# Mutating a minibinder against RghR

The target is the HTH-type transcriptional repressor RghR from Eubacteriales.

Target sequence: MSELGVFIKEKRALREFSIRKLAELAGISHTEVKRIEDGVRKQPSPQVLRAIAEALNVPYDDIMTAAGYIDTPANMIVAAKIKDADDLTDEEILKVEDYINYIKSQRK

Starting binder sequence: SEAEKIVKQLENMMEELEDQKREIEELIENGEIEEARMVAKSLRENIDFFKNYKRIGMVFLKKRGEFDEETARIFRELQERLSALQ

The two are predicted to dock like this:
Amino acid sequence: MSELGVFIKEKRALREFSIRKLAELAGISHTEVKRIEDGVRKQPSPQVLRAIAEALNVPYDDIMTAAGYIDTPANMIVAAKIKDADDLTDEEILKVEDYINYIKSQRK
Amino acid sequence: SEAEKIVKQLENMMEELEDQKREIEELIENGEIEEARMVAKSLRENIDFFKNYKRIGMVFLKKRGEFDEETARIFRELQERLSALQ
Repeated sequence: MSELGVFIKEKRALREFSIRKLAELAGISHTEVKRIEDGVRKQPSPQVLRAIAEALNVPYDDIMTAAGYIDTPANMIVAAKIKDADDLTDEEILKVEDYINYIKSQRK
Repeated sequence: SEAEKIVKQLENMMEELEDQKREIEELIENGEIEEARMVAKSLRENIDFFKNYKRIGMVFLKKRGEFDEETARIFRELQERLSALQ
């Protein structure tokens, strides 16, 4: 069983949600929830993970860590959510990365 | 390396896209059309994220000098697998 699957199952049990109830609240299919919990889907998209985290009332960063996104540069995840990223030039993409890195360096 | 991390994540996502396609086919065969529609919606969103991740990953790796021939070959294979999902 994956770390993500264990995380979701435990948090769902605390809320006393069935798999179908969690799926309804997250707006995804119950087969997706089951496959994630069983470890068949190991790294769902950040959009799916956010929906599940909101339904379970758990921190987004916690579910992202459980899904293994902790080793992915956060700026890459943020940049990948940009709608119509194909409209951006390589230079514009790099500027987004630089700005995020600058912000993070100020927080140290 | 950053190339190894990004490639591994792309490969994991592709496996999940391929699995979602098989799941949709099974749901349709079983007459579960509404569930199939929900998985198809998720698949479209996951494909969009995969495309963005791959594009942005390539740009980042080129900036770092880590987009070598082996990485480029893997990216081409991933694109072929993505096309085959259509």

All structures and binding changes here are computed predictions, not measurements.

## Trial 1: p.Asn46Gln + p.Phe60Trp

What follows from enlarging two side chains on the binder's second helix?

Prediction: The variant is about level with the starting design, which remains the baseline. Binder residue 46 trades a hydrogen bond to target Ser45 for one to the backbone of target Gln43. The ring at 60 moves from target Glu97 to Pro73, so both mutations exchange partners.

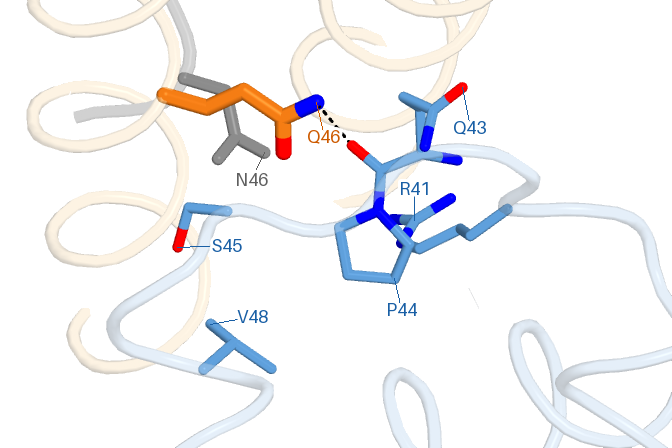
Close-up of p.Asn46Gln with target Gln43 and Ser45, showing the old side chain in gray, the new in orange and target residues in blue. Dashes in these pictures mark polar contacts in a single prediction; some don't hold up in repeat predictions, and the text doesn't count them.

## Trial 2: p.Gln20Asn + p.Asn52Tyr

How does a shorter amide on the first helix fare alongside an aromatic ring on the second?

Prediction: The calculation disfavors the pair. In the baseline, binder Gln20 hydrogen-bonds to target Glu32 and rests against Arg41, while binder Asn52 bonds to the backbone of target Ile82. Both bonds may suffer, but the variant has no reliable modelled pose to show this.

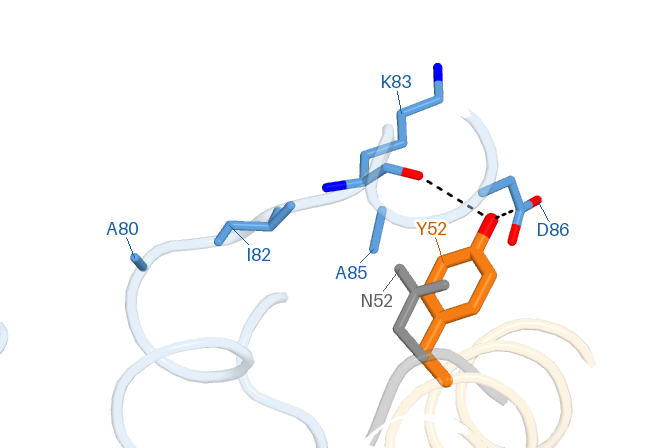
Binder p.Asn52Tyr with target Ile82 and Ala85.

## Trial 3: p.Glu16Pro + p.Phe49Gln

What happens with proline in the first helix and a polar side chain in the second?

Prediction: This variant comes out behind, and its placement is uncertain. Binder Glu16 normally bonds to the backbone of target Lys42 and Gln43, and binder Phe49 lies against target Pro46 and Ala80. Proline cannot make those side-chain bonds and may distort the helix; glutamine offers less nonpolar surface than phenylalanine.

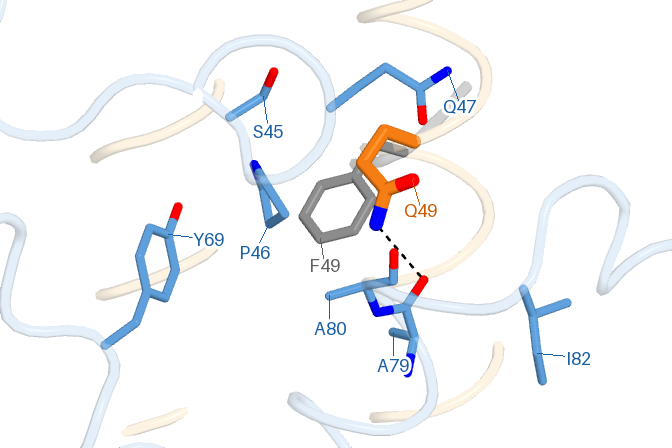
Binder p.Phe49Gln with target Pro46 and Ala80.

## Trial 4: p.Glu16Asp + p.Met58Lys

What is the effect of a shorter acid on the first helix and a lysine on the second?

Prediction: The pair is strongly favored and becomes the baseline. Binder Asp16 keeps the backbone bonds to target Lys42 and Gln43, while binder Gln9, Asn12 and Met13 gain contact with target Gln43, Lys42 and Tyr69, respectively. The shorter acid may draw the helix closer. Residue 58 has no lasting contact before or after, though an indirect contribution remains possible.

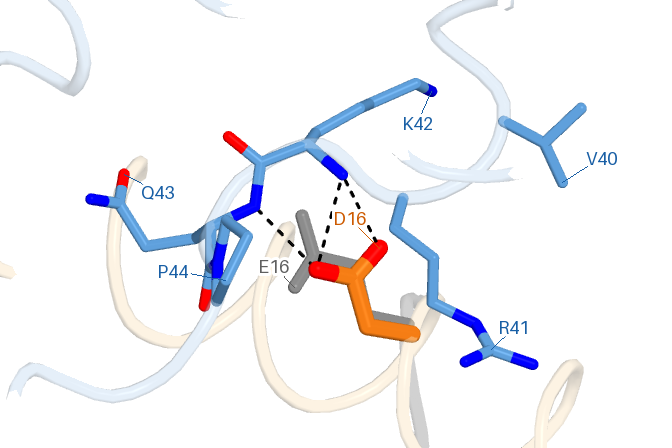
Binder p.Glu16Asp with target Arg41, Lys42 and Gln43.

## Trial 5: p.Asp16Trp + p.Lys63Val

How does the binder respond when a charged residue on each helix turns hydrophobic?

Prediction: It falls far behind, with no dependable pose. Tryptophan lacks the carboxylate that suits the target's Arg41 to Gln43 loop and may crowd it. Valine is also shorter than binder Lys63, which reaches target Leu94.

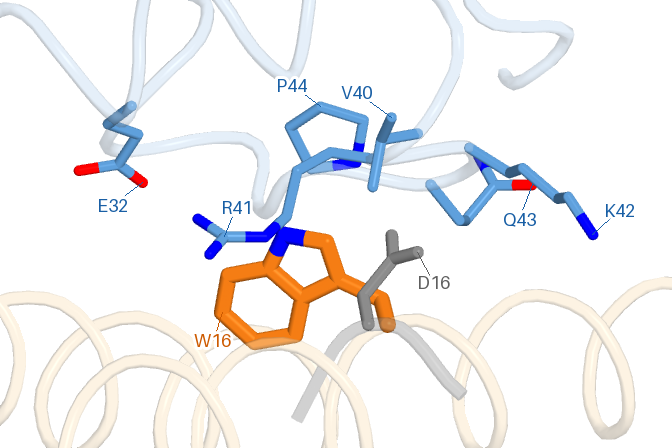
Binder p.Asp16Trp, laid onto the earlier design's pose, with target Arg41, Lys42 and Gln43.

## Trial 6: p.Glu23Asp + p.Asn52Gly

What comes of trimming a side chain on each helix?

Prediction: Little changes, and the baseline stays. Binder Asp23 retains salt bridges to target Arg35 and Arg41, but loses the hydrogen bond to Thr31 and sits near the like-charged Glu32. Gly52 gives up bonds to the target's Ala80 and Ile82 backbone. New bonds from binder Gln20 to target Glu32 and binder Glu35 to target Thr31 may compensate.

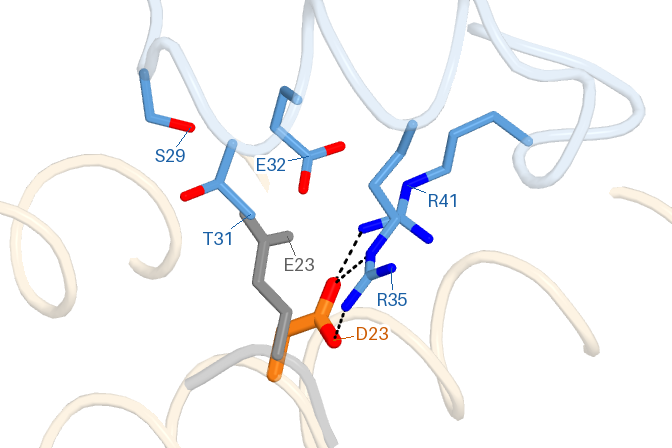
Binder p.Glu23Asp with target Thr31, Glu32, Arg35 and Arg41.

## Trial 7: p.Met38Phe + p.Asn52Arg

How do two bulkier residues on the second helix compare?

Prediction: The calculation has no real preference, so neither is kept. Binder Phe38 covers target Ile28 and Ser29, as methionine does. Binder Arg52 keeps the backbone bond to target Ala80, loses that to Ile82, and stretches along Lys83 and Asp86, so this site apparently accepts a long, flexible side chain.

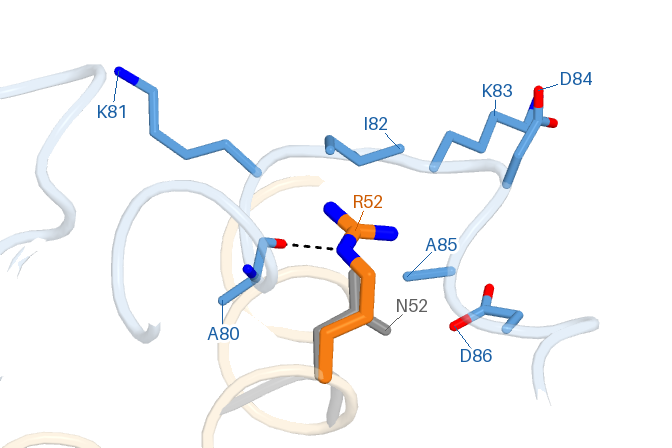
Binder p.Asn52Arg with target Ala80, Ile82, Lys83 and Asp86.

## Trial 8: p.Gln20Glu + p.Lys63Arg

What results from adding an acid to the first helix and exchanging bases on the second?

Prediction: The variant comes out ahead and is the new baseline. Binder Arg63 still lies against target Leu94 and adds salt bridges to Glu97 and Asp98, acids that suit its broad, positive tip. Binder Glu20 stays against target Arg41 but is close to the like-charged Glu32. The bridges are a plausible source of the gain, although neither mutation is tested alone.

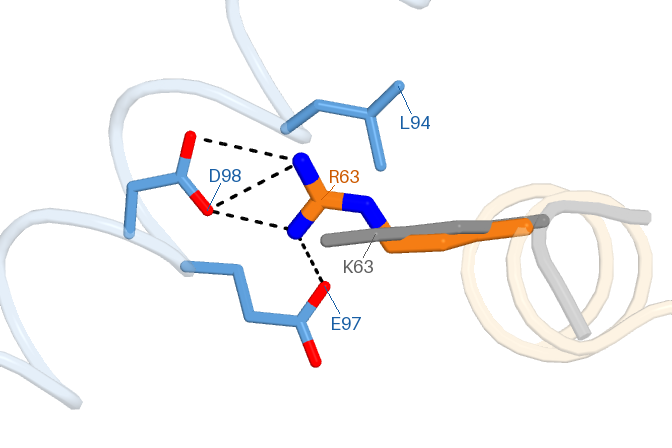
Binder p.Lys63Arg with target Leu94, Glu97 and Asp98.

## Trial 9: p.Phe49Ala + p.Arg64Asn

What happens when the second helix gives up a ring and a positive charge?

Prediction: The pair is heavily disfavored. Binder Phe49 nestles among target Ser45, Pro46, Tyr69, Ala74 and Ile77, whereas alanine only grazes Ser45 and Gln47. Asn64 loses the arginine's salt bridge to target Glu97. Either loss could be costly.

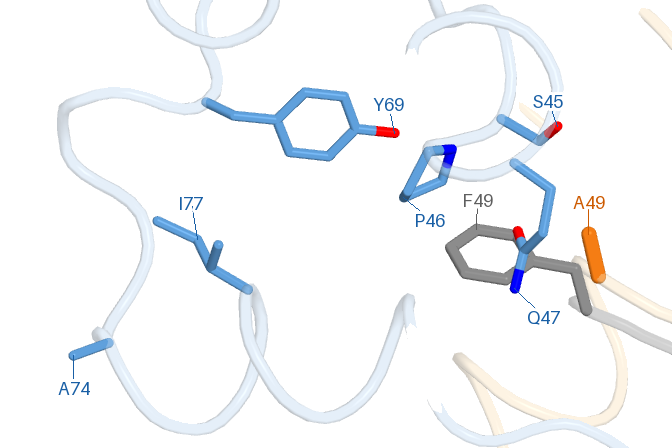
Binder p.Phe49Ala with target Pro46, Tyr69, Ala74 and Ile77.

## Trial 10: p.Glu23Leu + p.Ile56Val

How does leucine on the first helix fare with a smaller branched residue on the second?

Prediction: The calculation favors both together, and they join the baseline. Binder Leu23 gives up salt bridges to target Arg35 and Arg41 and instead lies against Thr31 and Arg35, perhaps using their nonpolar portions. Binder Val56 leaves target Ala85 but keeps the hydrophobic patch of Pro73, Met76, Ile77 and Ile93. A snugger fit at either site could explain the gain.

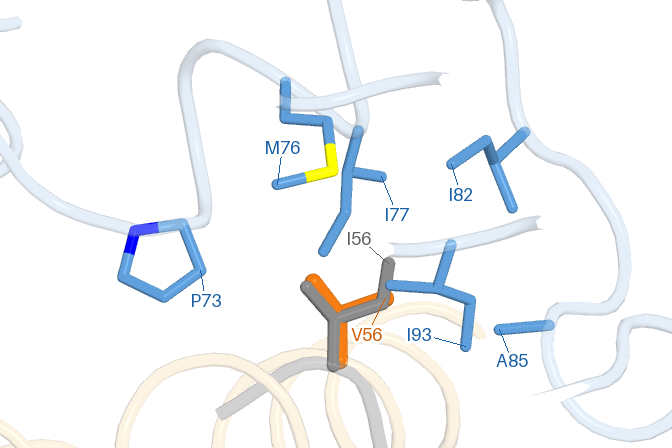
Binder p.Ile56Val with target Pro73, Met76, Ile77 and Ile93.

## Trial 11: p.Met38Leu + p.Asn52Gly

What follows from leucine and glycine on the second helix?

Prediction: The design slips behind. Binder Leu38 touches target Ser29 but no longer Ile28. Gly52 loses asparagine's bonds to the backbone of target Ile82, Lys83 and Ala85. Glycine is tolerated in trial 6, so the cost may come from leucine or from the changed baseline.

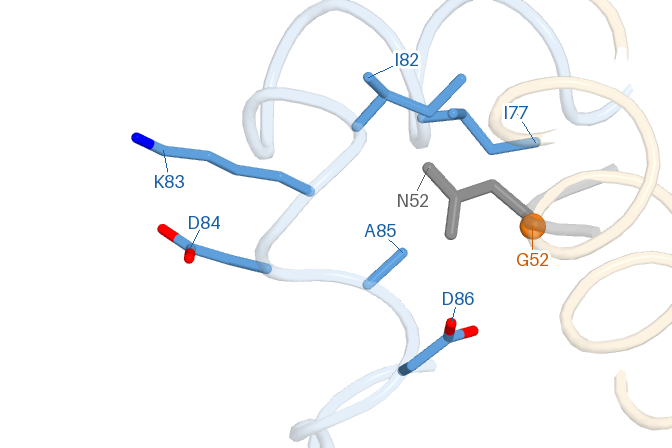
Binder p.Asn52Gly with target Ile82, Lys83 and Ala85.

## Trial 12: p.Ile6Val + p.Arg64Met

What is the result of a shorter side chain early in the first helix and a neutral one late in the second?

Prediction: This pair trails by a wide margin. Binder Val6 no longer reaches target Pro73, and Met64 cannot form the salt bridge to target Glu97. Binder Lys5 also lets go of target Ile70 and Thr72, suggesting that the start of the first helix loosens.

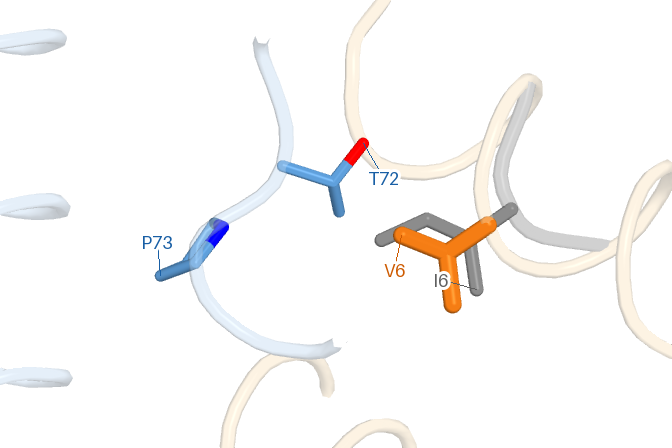
Binder p.Ile6Val with target Thr72 and Pro73.

## Trial 13: p.Glu20Met + p.Asn52Tyr

How do methionine on the first helix and tyrosine on the second affect the design?

Prediction: They are strongly disfavored. Binder Met20 removes the like-charge pairing with target Glu32 and touches Arg41. Tyr52 keeps contact with target Ala85 but loses the backbone bonds. Both variants carrying Tyr52 fall behind, so its rigid ring may fit poorly, though both also alter position 20.

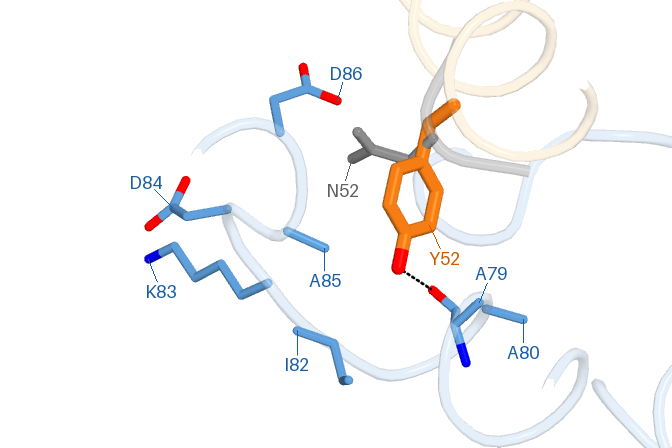
Binder p.Asn52Tyr with target Ile82, Lys83 and Ala85.

## Trial 14: p.Glu2Asp + p.Glu35Pro

What comes of shortening an acid near the binder's N-terminus and placing proline in its second helix?

Prediction: The variant ends up far behind. Binder Glu2 only brushes target Asp71, so aspartate has little contact to lose. Binder Glu35 hydrogen-bonds to target Ser29, His30 and Thr31, and proline keeps none of this, making it the likelier cause.

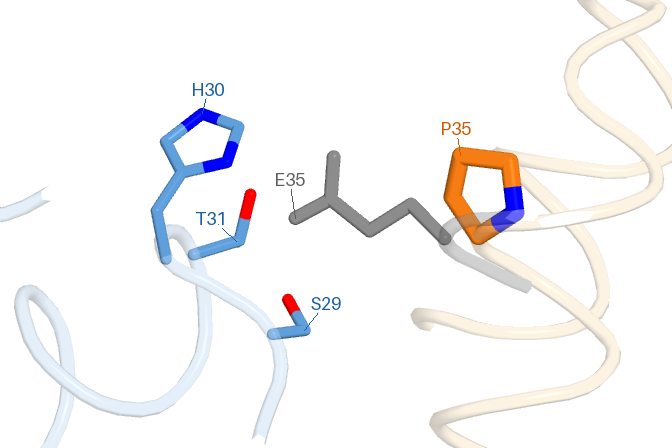
Binder p.Glu35Pro with target Ser29, His30 and Thr31.

## Trial 15: p.Asn46Thr + p.Arg64Lys

How do two substitutions that preserve polarity and charge on the second helix perform?

Prediction: The calculation disfavors them sharply. Binder Thr46 loses the hydrogen bond to target Ser45, and Lys64 holds no steady bridge to target Glu97. Positive charge alone may be insufficient at 64, where arginine offers more reach and more hydrogen-bond donors.

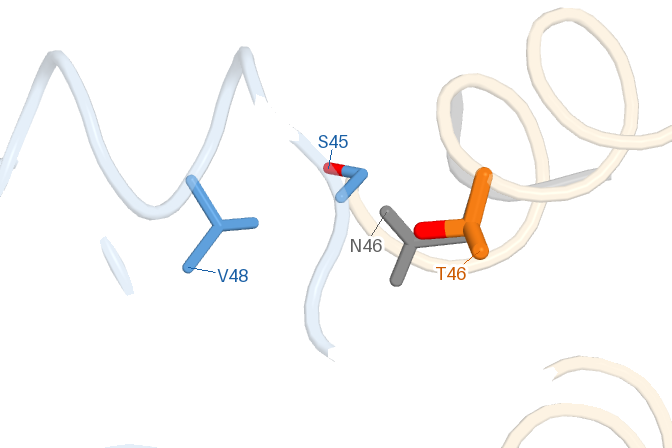
Binder p.Asn46Thr with target Ser45 and Val48.

## Trial 16: p.Phe49Met + p.Arg55His

What happens when methionine and histidine enter the second helix?

Prediction: The pair comes out behind. Binder Met49 keeps target Ser45 and Pro46 but shifts from Tyr69, Ala74 and Ile77 toward Gln47, Ala80 and Lys81, perhaps filling the site less well than a flat ring. Binder His55 retains the backbone bond to target Leu88 but loses the salt bridge to Asp90.

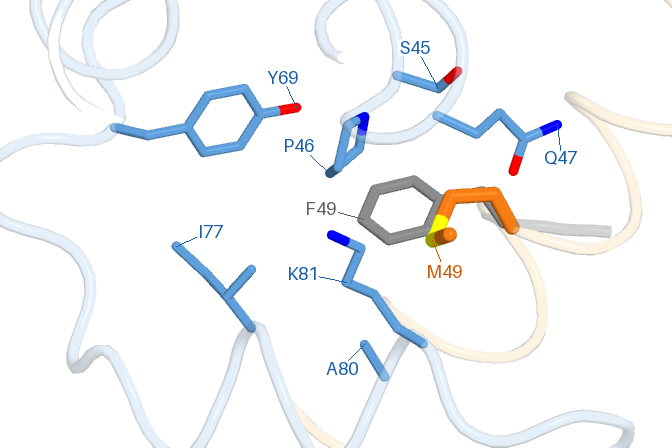
Binder p.Phe49Met with target Pro46, Tyr69, Ile77 and Ala80.

## Trial 17: p.Ser42Arg + p.Arg63Pro

What is the effect of adding one arginine to the second helix and replacing another with proline?

Prediction: The outcome is roughly a tie, and the baseline stands. Binder Ser42 only skims target Ile28, whereas Arg42 bonds to the backbone of target Ala26 and Gly27. Pro63 loses target Leu94, Glu97 and Asp98. The gain may offset the loss, so Arg63 appears not to be indispensable.

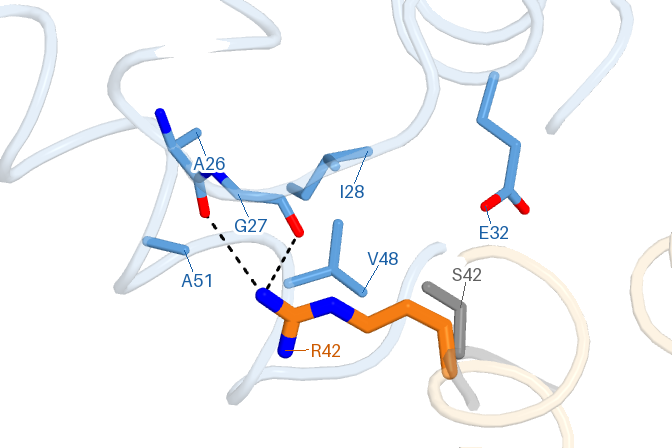
Binder p.Ser42Arg with target Ala26, Gly27 and Ile28.

## The resulting design

The best design carries p.Glu16Asp + p.Gln20Glu + p.Glu23Leu + p.Ile56Val + p.Met58Lys + p.Lys63Arg. It comes out far ahead of the start in the prediction, with a confidently modelled interface.

Final binder sequence: SEAEKIVKQLENMMEDLEDEKRLIEELIENGEIEEARMVAKSLRENIDFFKNYKRVGKVFLKRRGEFDEETARIFRELQERLSALQ

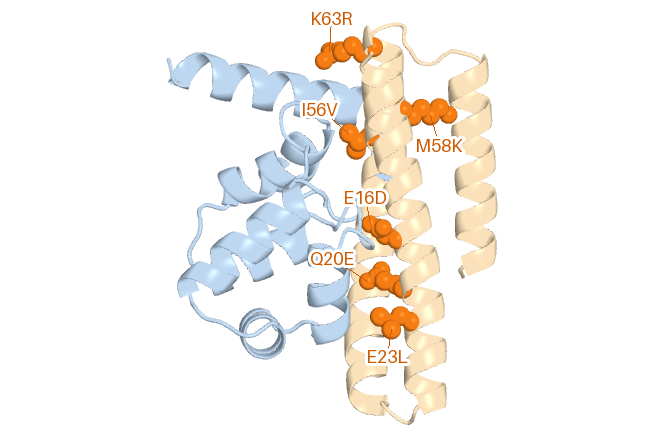
The final complex, with the target pale blue, the binder pale orange and side chains that differ from the start as orange spheres.

## What the predictions favor against RghR

Because the mutations come in pairs, each preference is an inference.

On the binder's first helix, the predictions favor a short acid at 16 for the backbone of target Lys42 and Gln43, and isoleucine at 6 against target Pro73. Leucine suits position 23, beside target Thr31 and Arg35.

On the second helix, they favor a nonpolar center: Phe49 among target Pro46, Tyr69 and Ile77, and a compact Val56 against target Pro73, Met76, Ile77 and Ile93. Polar residues flank it, with binder Glu35 bonding to target Ser29 through Thr31, Asn46 to target Ser45, and Asn52 to the backbone around target Ile82. Arginines at 55, 63 and 64 meet the target's acidic Asp90, Glu97 and Asp98. Every variant replacing Arg64 falls far behind, while 63 is more negotiable.

The calculation argues against proline at binder positions 16 or 35, tryptophan at 16, tyrosine at 52, and giving up either Phe49 or Arg64.